# Mutations in a minibinder against a phosphoribosyltransferase domain-containing protein

The target came from a phosphoribosyltransferase domain-containing protein of the Terrabacteria group: MSRIDPRIVADLKRENLLIDGHWSFLHGGHSAGLVDRDHLLSDPVAASHMAYALAKAFFVDHIETVATPSIWGAGLALLVGGFLDPKAKIAYATPSGLGPTLAAQIEDLVRGKRLLLVDNIIRSGETMTGFNELVEGLGGEVIGIATLWNLAEPEIAGHPVFGLLNTDYEVYRDGTCPMCLAGSTAEMAPY

The starting design was a minibinder of 84 residues: SEEEALAELDQYGQDNLKKLRDGELTLEDTIEFAKKAHRMAVAIGTKKAYNIFTKIVADAGDIVKEKMGQDALDEYKQAIIAAN

Structure prediction before any mutation:
């Protein structure tokens, strides 16, 4: 189980990038906090700080490729890869109605490589599950999964997920949200 | 100069990696050497310095696993995650 660095939470709150409240996510579930993903990833300083925090967890793992299920995660993947190893590559898949697909021209960045899988936010875990199947099917060795915030299960496809905000902001489902039970009205999250 | 600072960082790293391979460092010594290497890299402030630092940390992890076992490697990883 990954451990959160309390300085990360404090830094995000100070920059108004982690917003306390009562949030309802598009895929379901409520939380007392929201990561402003759009402003975080639009700021190279803030994004680099978060990418470094993720990379530290994998410094000893000899990651050869940082892979992500869509172009939307490629910025974070690039920053993480850059902190891990100057020779590390990144590979991003293209979303499709049947799950992520990887261009044939770059399958060699995955085949036979030690992979770190990265996504900005893992919501249900379905996309990352499908992506794990894709890269393992191509002969990649998945060492771990990393994200800014894991809103899904602690493991995906048998791999522990390292998130910066794991259990500090629980996602409440199936009528269990204590803020709802206290009569608070949720605000819609943009994801 | 940047070149001189990079050489100092690399030398510091290689000297400590040798001590670690020779059994002269405890796990705590190794964690402290990694933290100092990080401070040196931050002081230089360049991508090249950072790449030297991350390679030093990875190489130390390999030796820790080999010499001291998986539990020690896990402790080393947690110390790196917790460090500034």
């Amino acid at each position: 189980m990954s451990r959160i660095d309390p300085r990360i939470v404090a830094d995000l709150k100070r920059e108004n990038l982690l917003i306390d409240g009562h949030w309802s996510f598009l895929h379901g579930g409520h939380s007392a906090g929201l990561v402003d993903r759009d402003h975080l990833l639009s700021d190279p300083v803030a994004a680099s700080h978060m990418a470094y925090a993720l990379a530290k967890a994998f410094f000893v793992d000899h990651i050869e490729t940082v892979a992500t299920p869509s172009i939307w995660g490629a910025g974070l993947a690039l920053l993480v890869g850059g902190f891990l190893d100057p020779k590390a590559k990144i590979a991003y898949a293209t979303p499709s109605g049947l799950g992520p697909t990887l261009a044939a021209q770059i399958e060699d960045l995955v085949r036979g490589k030690r992979l770190l899988l990265v996504d900005n936010i893992i919501r249900s875990g379905e996309t990352m599950t499908g992506f794990n199947e894709l890269v393992e099917g191509l002969g990649g060795e998945v060492i771990g999964i990393a994200t800014l915030w894991n809103l899904a299960e602690p493991e995906i496809a048998g791999h522990p997920v390292f998130g910066l905000l794991n259990t500090d902001y629980e996602v409440y489902r199936d009528g269990t949200c204590p803020m709802c039970l206290a009569g608070s009205t949720a605000e819609m999250a943009p994801y | 100069s940047e070149e001189e600072a990079l050489a100092e960082l690399d030398q510091y790293g290689q000297d400590n990696l040798k001590k670690l391979r020779d059994g002269e460092l405890t796990l705590e010594d190794t964690i402290e050497f990694a933290k100092k290497a990080h401070r040196m890299a931050v002081a230089i402030g360049t991508k090249k310095a950072y790449n030297i630092f991350t390679k030093i940390v990875a190489d130390a992890g390999d030796i820790v696993k080999e010499k001291m076992g998986q539990d020690a490697l896990d402790e080393y990883k947690q110390a790196i995650i917790a460090a500034n």

The site included a target loop bearing F59, V60, D61 and H62, the helical residues Y52, K56, A57 and G82 to L84, and other loop residues such as P86 and F162. The binder met this surface mainly with helices 3 and 4.

All structures and outcomes described here came from computation, and none was measured in an experiment. Each trial mutated the best binder so far, called the baseline, and its mutations were carried forward only where stated.

## Trial 1: I81->G

Binder I81, in helix 4, lay against target A57 and F162 and hydrogen-bonded through its backbone to target K56. After I81->G, the binder was predicted to lose affinity relative to the baseline. The variant could not be placed reliably on the target. Glycine probably gave up nonpolar contact and loosened the helix.

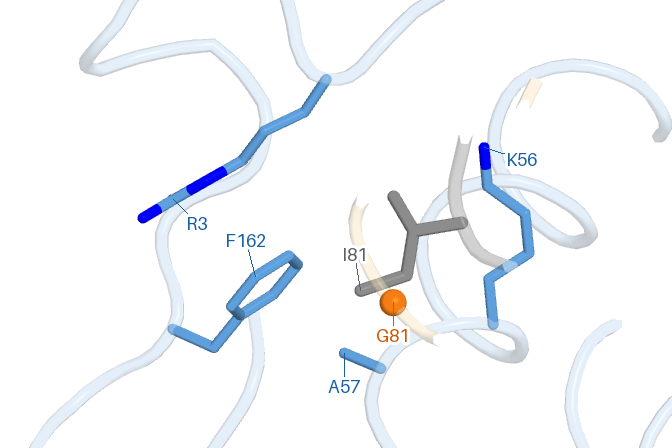
I81->G beside target K56, A57 and F162, with the old side chain gray, the new residue orange and target residues blue. Each close-up shows one of several predicted models, with close polar atoms joined by dashes; only those that persist from model to model count as bonds in the text.

## Trial 2: G61->W and L73->M

Binder G61 in helix 3 only grazed target V60, while binder L73 in helix 4 rested against it. According to the prediction, the G61->W, L73->M variant bound worse than the baseline. Its position was uncertain. Tryptophan may have crowded the target loop, although the methionine could also have been responsible.

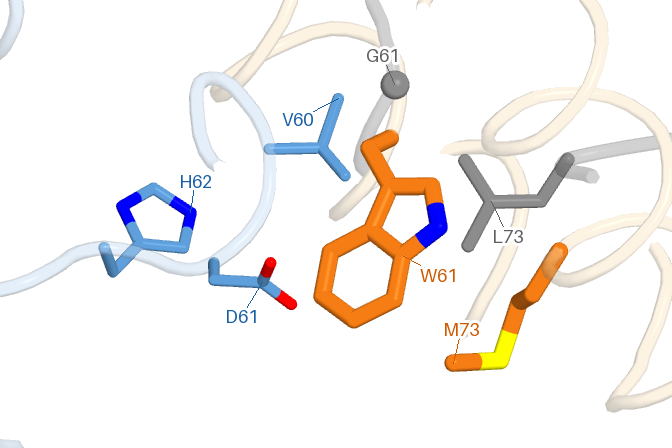
G61->W and L73->M with target V60, D61 and H62.

## Trial 3: Y50->A and K77->R

Binder Y50 in helix 3 brushed target Y52, and binder K77 in helix 4 touched target V60 and formed a salt bridge with target D61. In the computational screen, Y50->A with K77->R was predicted to strengthen binding greatly, and the variant became the baseline.

Binder R77 kept the salt bridge and added a hydrogen bond to the backbone of target A57. Binder A50 had no steady partner, and binder F53 lost its contact with target F59. Arginine's broad, charged head can serve several acceptors at once, which may have helped, but so may the removal of a bulky tyrosine.

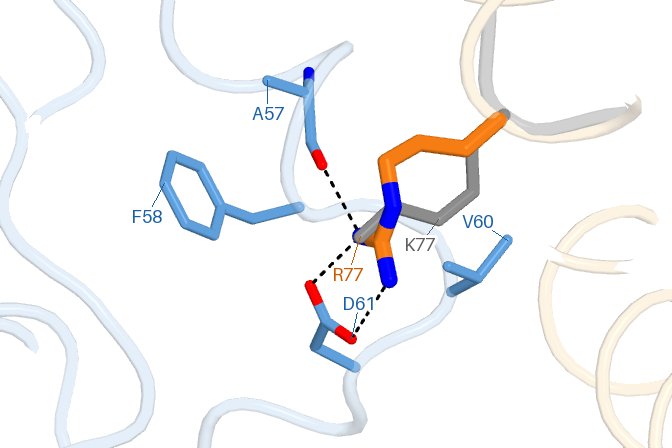
K77->R with target A57, F58, V60 and D61.

## Trial 4: L73->V and I81->F

In helix 4, binder L73 contacted target V60, and binder I81 contacted target A57 and F162. The computed call for L73->V with I81->F was binding much weakened relative to the baseline. No dependable arrangement emerged. Valine may have been too short, or phenylalanine too bulky.

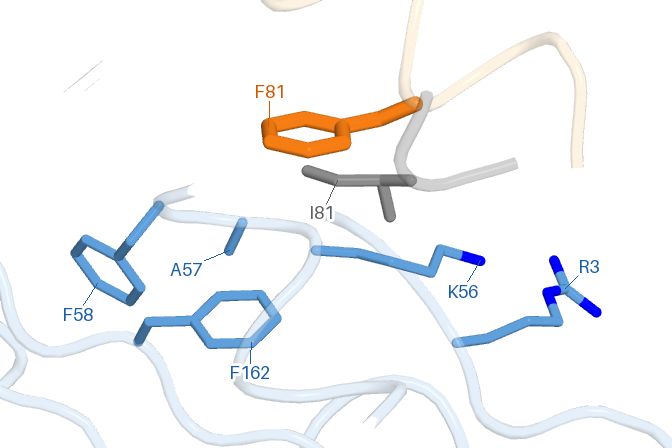
I81->F among target R3, K56, A57 and F162.

## Trial 5: D62->H

Binder D62 in helix 3 lay against target H62 and hydrogen-bonded to it. After D62->H, the binder showed a large predicted loss of affinity. The new histidine scarcely reached the target's histidine, although binder F53 regained contact with target F59. A bulkier, mostly neutral ring may have suited this spot less well than a small carboxylate.

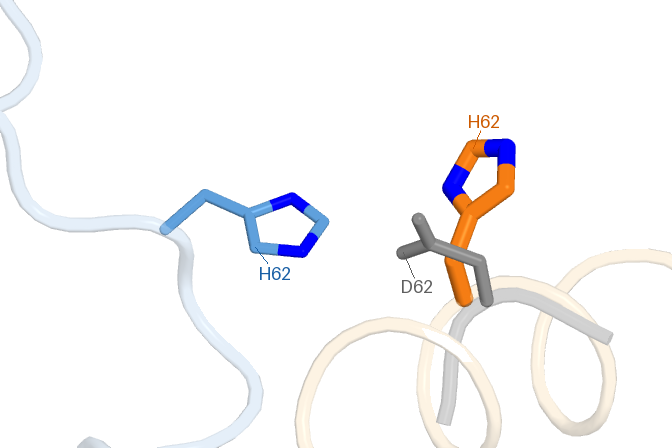
The binder mutation D62->H opposite the target's own H62.

## Trial 6: R77->I and I80->M

In helix 4, binder R77 engaged target D61 and the A57 backbone, while binder I80 touched target F59. According to the prediction, the R77->I, I80->M variant bound far worse than the baseline. Its contacts could not be assigned with confidence. Isoleucine cannot supply arginine's polar bonds, a likely cost that could not be separated from the effect of methionine.

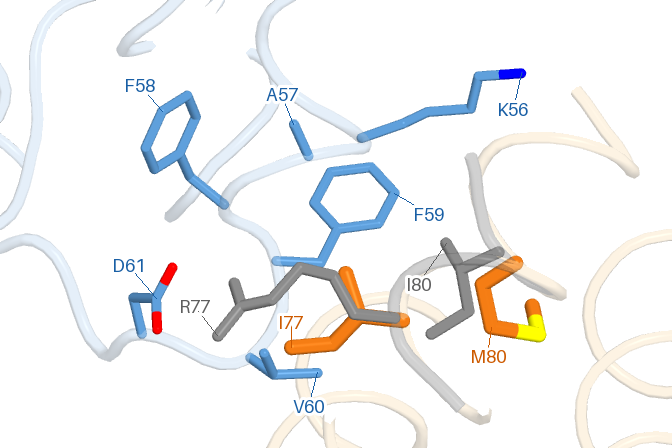
R77->I and I80->M, laid onto the earlier design's pose, with target K56 to D61.

## Trial 7: D62->Y and L73->F

Binder D62 hydrogen-bonded to target H62, and binder L73 sat against target V60. In the screen, D62->Y with L73->F was predicted to weaken binding sharply. The modelled complex was unreliable, perhaps because one or both aromatic rings needed more room than the target loop allowed.

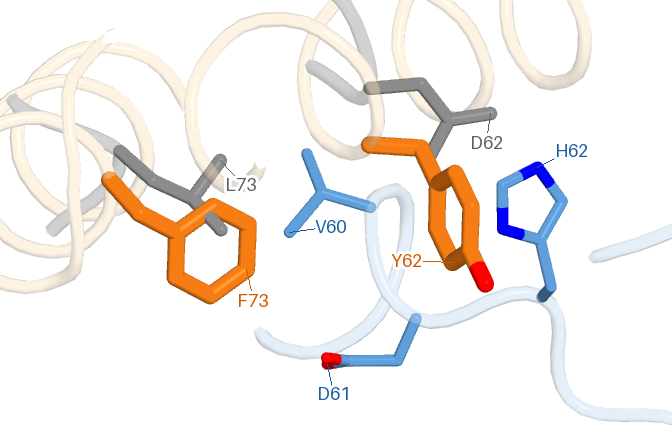
D62->Y and L73->F near target V60, D61 and H62.

## Trial 8: I80->E and I81->W

Binder I80 and I81 covered nonpolar surface on target F59, A57 and F162. For I80->E with I81->W, the verdict was a steep fall in predicted binding. The variant had no well-defined placement. A charge beside nonpolar surface, an oversized ring, or both could have been the cause.

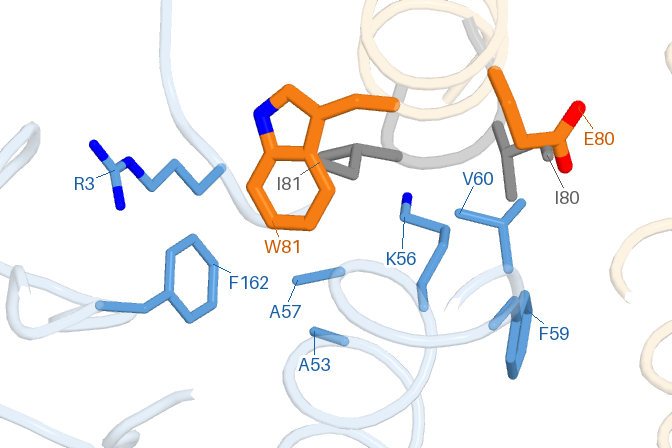
I80->E and I81->W with target K56, A57, F59 and F162.

## Trial 9: I81->D

The side chain of binder I81 rested on target A57 and F162. After I81->D, the binder was expected to have far less affinity than the baseline. No trustworthy geometry was obtained. Aspartate is costly to strip of water, and these nonpolar partners presumably offered little in return.

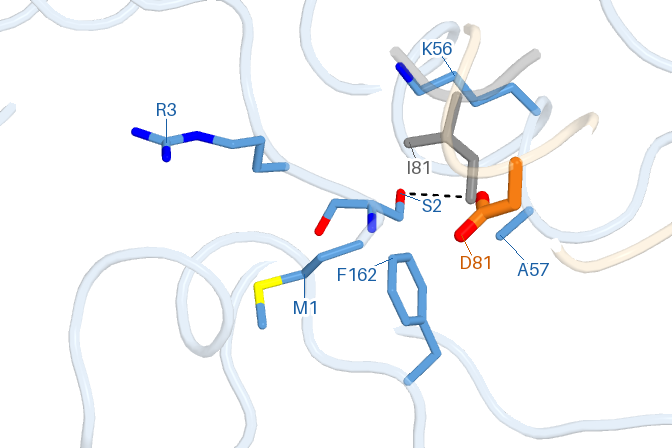
I81->D near target R3, K56, A57 and F162.

## Trial 10: T54->A

Binder T54 in helix 3 touched target F59 and L84. According to the prediction, the T54->A variant bound far better than the baseline, which it replaced.

Binder A54 still touched target F59, and new packing appeared between binder H38 and target Y52, binder K47 and target G82, and binder A50 and target F83. In exchange, binder K47 lost its hydrogen bond to the target G82 backbone, and binder D62 and I80 lost packing against target H62 and F59, respectively. The smaller residue probably let the helix settle differently against the target, and alanine also favors helical structure more than threonine does.

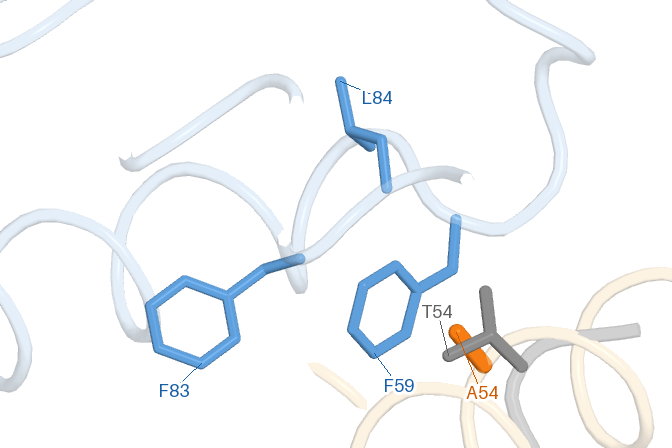
T54->A with target F59, F83 and L84.

## Trial 11: D62->Q

Binder D62 still hydrogen-bonded to target H62. In the screen, D62->Q was predicted to leave binding about unchanged, and the aspartate stayed. Glutamine made only glancing contact with target H62. The hydrogen bond therefore seemed dispensable in this baseline, suggesting that histidine's earlier penalty involved its shape or its different background.

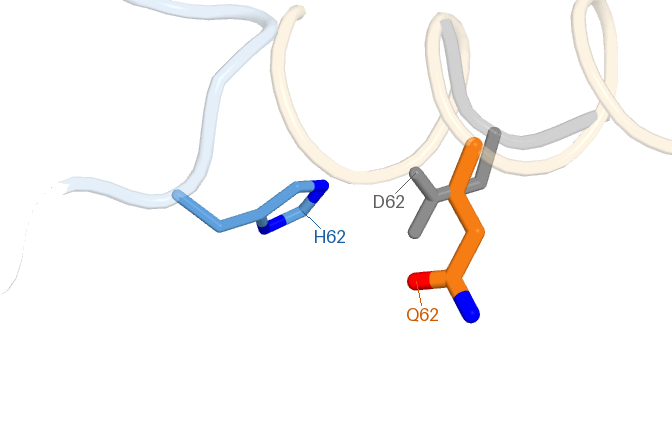
D62->Q opposite target H62.

## Trial 12: R77->P

Binder R77 linked helix 4 to target D61 and the A57 backbone. The computed call for R77->P was binding greatly weakened relative to the baseline. The binder could not be positioned with confidence. Proline offers neither a charge nor a backbone amide hydrogen, so it probably cost the polar bonds and distorted the helix as well.

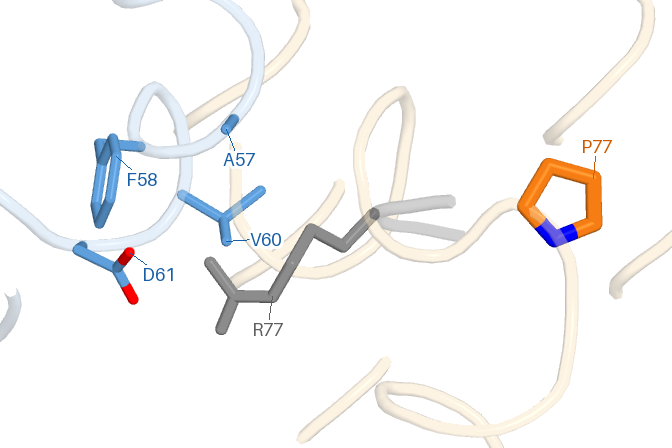
R77->P, laid onto the earlier design's pose, with target A57, V60 and D61.

## Trial 13: N51->M and I81->F

Binder N51 in helix 3 hydrogen-bonded to the backbone of target G82 and F83 and touched target P86, while binder I81 engaged target K56, A57 and F162. After N51->M and I81->F, the binder showed a large loss in computed affinity.

Binder M51 kept only the contact with target P86. Binder F81 touched target S2 and R3 as well as A57 and F162, but its backbone bond to target K56 disappeared, as did one from binder A82 to target R7. The added ring contacts apparently did not repay the lost hydrogen bonds, though neither mutation was tested alone.

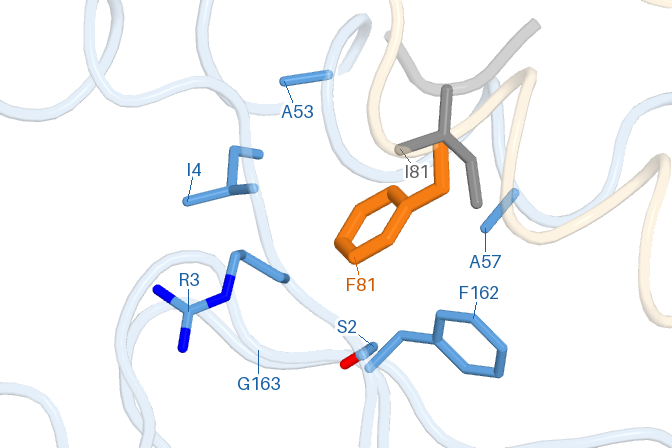
I81->F among target S2, R3, A57 and F162.

## Trial 14: A50->I and A83->W

Binder A50 touched target F83, and binder A83, in the terminal loop, made a backbone hydrogen bond to target K56. According to the prediction, the A50->I, A83->W variant bound worse than the baseline. Binder I50 met target Y52 instead of F83, binder W83 merely kept the backbone bond, and binder D62 regained packing with target H62. Bulk at position 50 may have disturbed the seating of helix 3, but the contacts did not settle the cause.

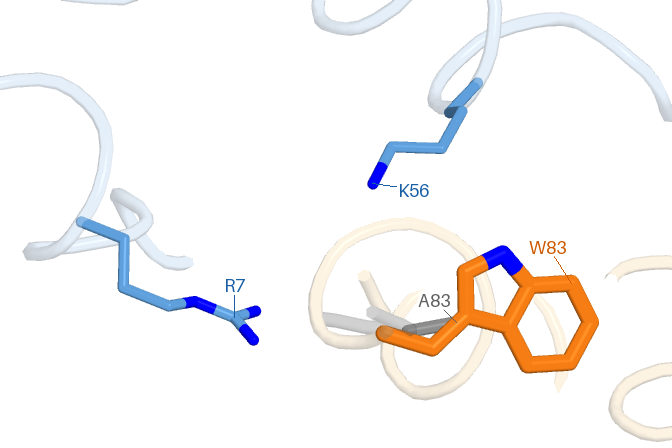
A83->W with target R7 and K56.

## Trial 15: G61->F

Binder G61 made only marginal contact with target V60. In the screen, G61->F was predicted to weaken binding severely. The binder adopted a different pose, with its new ring against target Y172 and P178. The original arrangement probably had no room for a large side chain here, consistent with the earlier tryptophan variant.

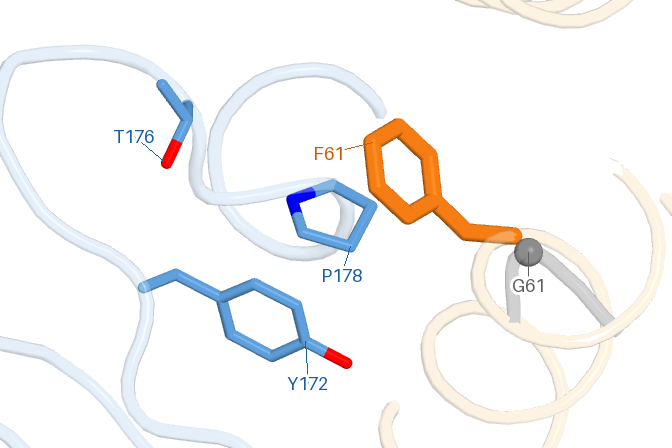
G61->F with target Y172, T176 and P178, the old binder laid onto the new pose.

## Trial 16: K47->M and Y76->F

Binder K47 in helix 3 lay along target G82 and F83, and binder Y76 in helix 4 touched target V60. For K47->M with Y76->F, the verdict was improved predicted binding, and both mutations entered the baseline.

Both new residues kept the same partners. Binder I80 gained a backbone hydrogen bond to target K56 and binder N84 reached target D5, while binder A82 lost its bond to target R7. Shedding a charge and a hydroxyl may have made the same packing cheaper to shield from water, though the share of each mutation was unknown.

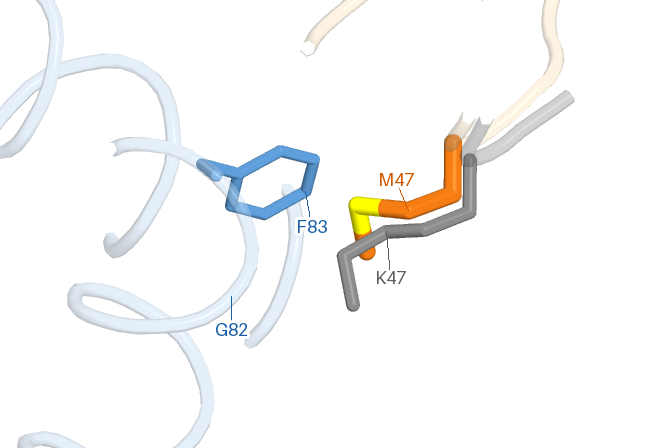
K47->M beside target G82 and F83.

## Trial 17: R77->I

Binder R77 retained its salt bridge to target D61 and its hydrogen bond to the target A57 backbone. After R77->I alone, the binder was predicted to lose affinity relative to the baseline. Isoleucine instead leaned on target V60, and binder N84 moved from target D5 to touch and hydrogen-bond with target R7. These contacts apparently could not replace arginine's polar bonds.

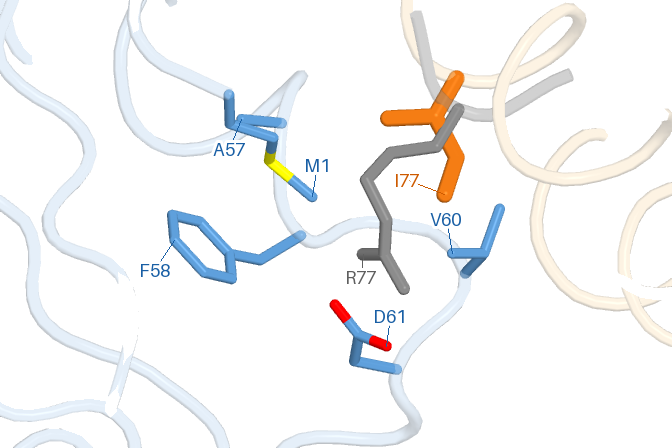
R77->I with target A57, F58, V60 and D61.

## Trial 18: I80->D

Binder I80 lay against target K56 and hydrogen-bonded to it through the backbone. According to the prediction, the I80->D variant bound far worse than the baseline. Aspartate formed no lasting target contact, even with that lysine, and binder I81 also lost its backbone bond to target K56. As a poor helix former, aspartate may have unsettled the end of helix 4.

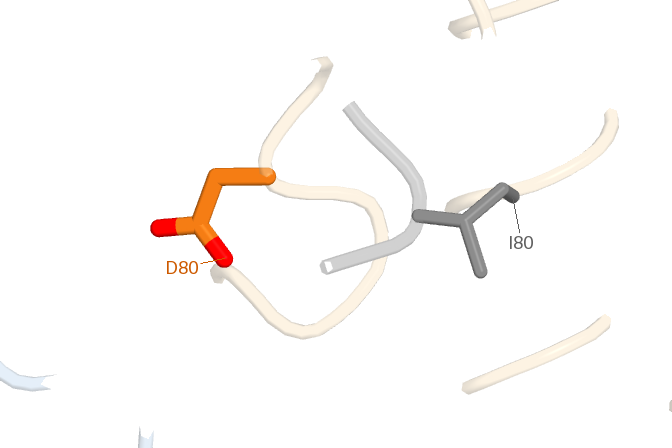
I80->D, with the old binder laid onto the new pose and no target residue close enough to draw.

## The final design

The best design came from trial 16 and carried K47->M, Y50->A, T54->A, Y76->F and K77->R. It was predicted to bind far better than the start, and its interface was modelled with confidence.

Its sequence was: SEEEALAELDQYGQDNLKKLRDGELTLEDTIEFAKKAHRMAVAIGTMKAANIFAKIVADAGDIVKEKMGQDALDEFRQAIIAAN

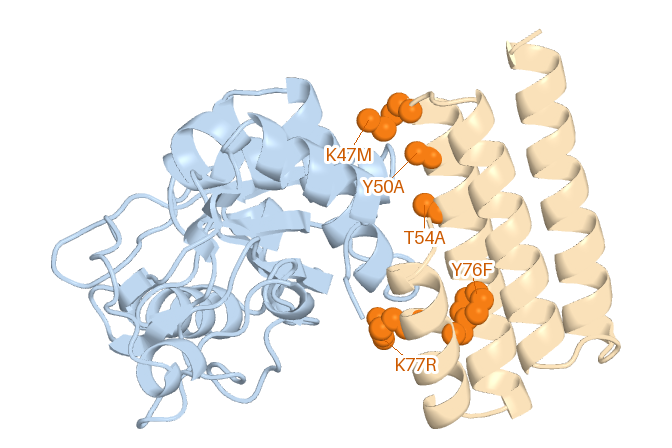
The final complex, with the target pale blue, the binder pale orange and the side chains that differ from the start as orange spheres.

## What the target wanted from a binder

Along binder helix 3, the predictions favored small residues facing target F59 and F83. Alanine at 54 was the clearest case, while alanine at 50 was supported only in combination. The pair of methionine at 47 and phenylalanine at 76 suited the surfaces at target G82, F83 and V60. Binder N51 supplied hydrogen bonds to the target backbone, and position 62 accepted aspartate or glutamine.

Along helix 4, the predictions favored arginine at 77, reaching both target D61 and the A57 backbone. They also favored isoleucines at 80 and 81, which provided nonpolar contact while their backbones bonded to target K56. Leucine stayed at 73, although its replacements were tried only alongside other mutations.

The predictions argued against aromatic bulk at binder position 61, histidine at 62, isoleucine or proline at 77, aspartate at 80 or 81, and glycine at 81. Tyrosine at 62 and large rings at 81 also appeared best avoided, on the weaker evidence of paired mutations.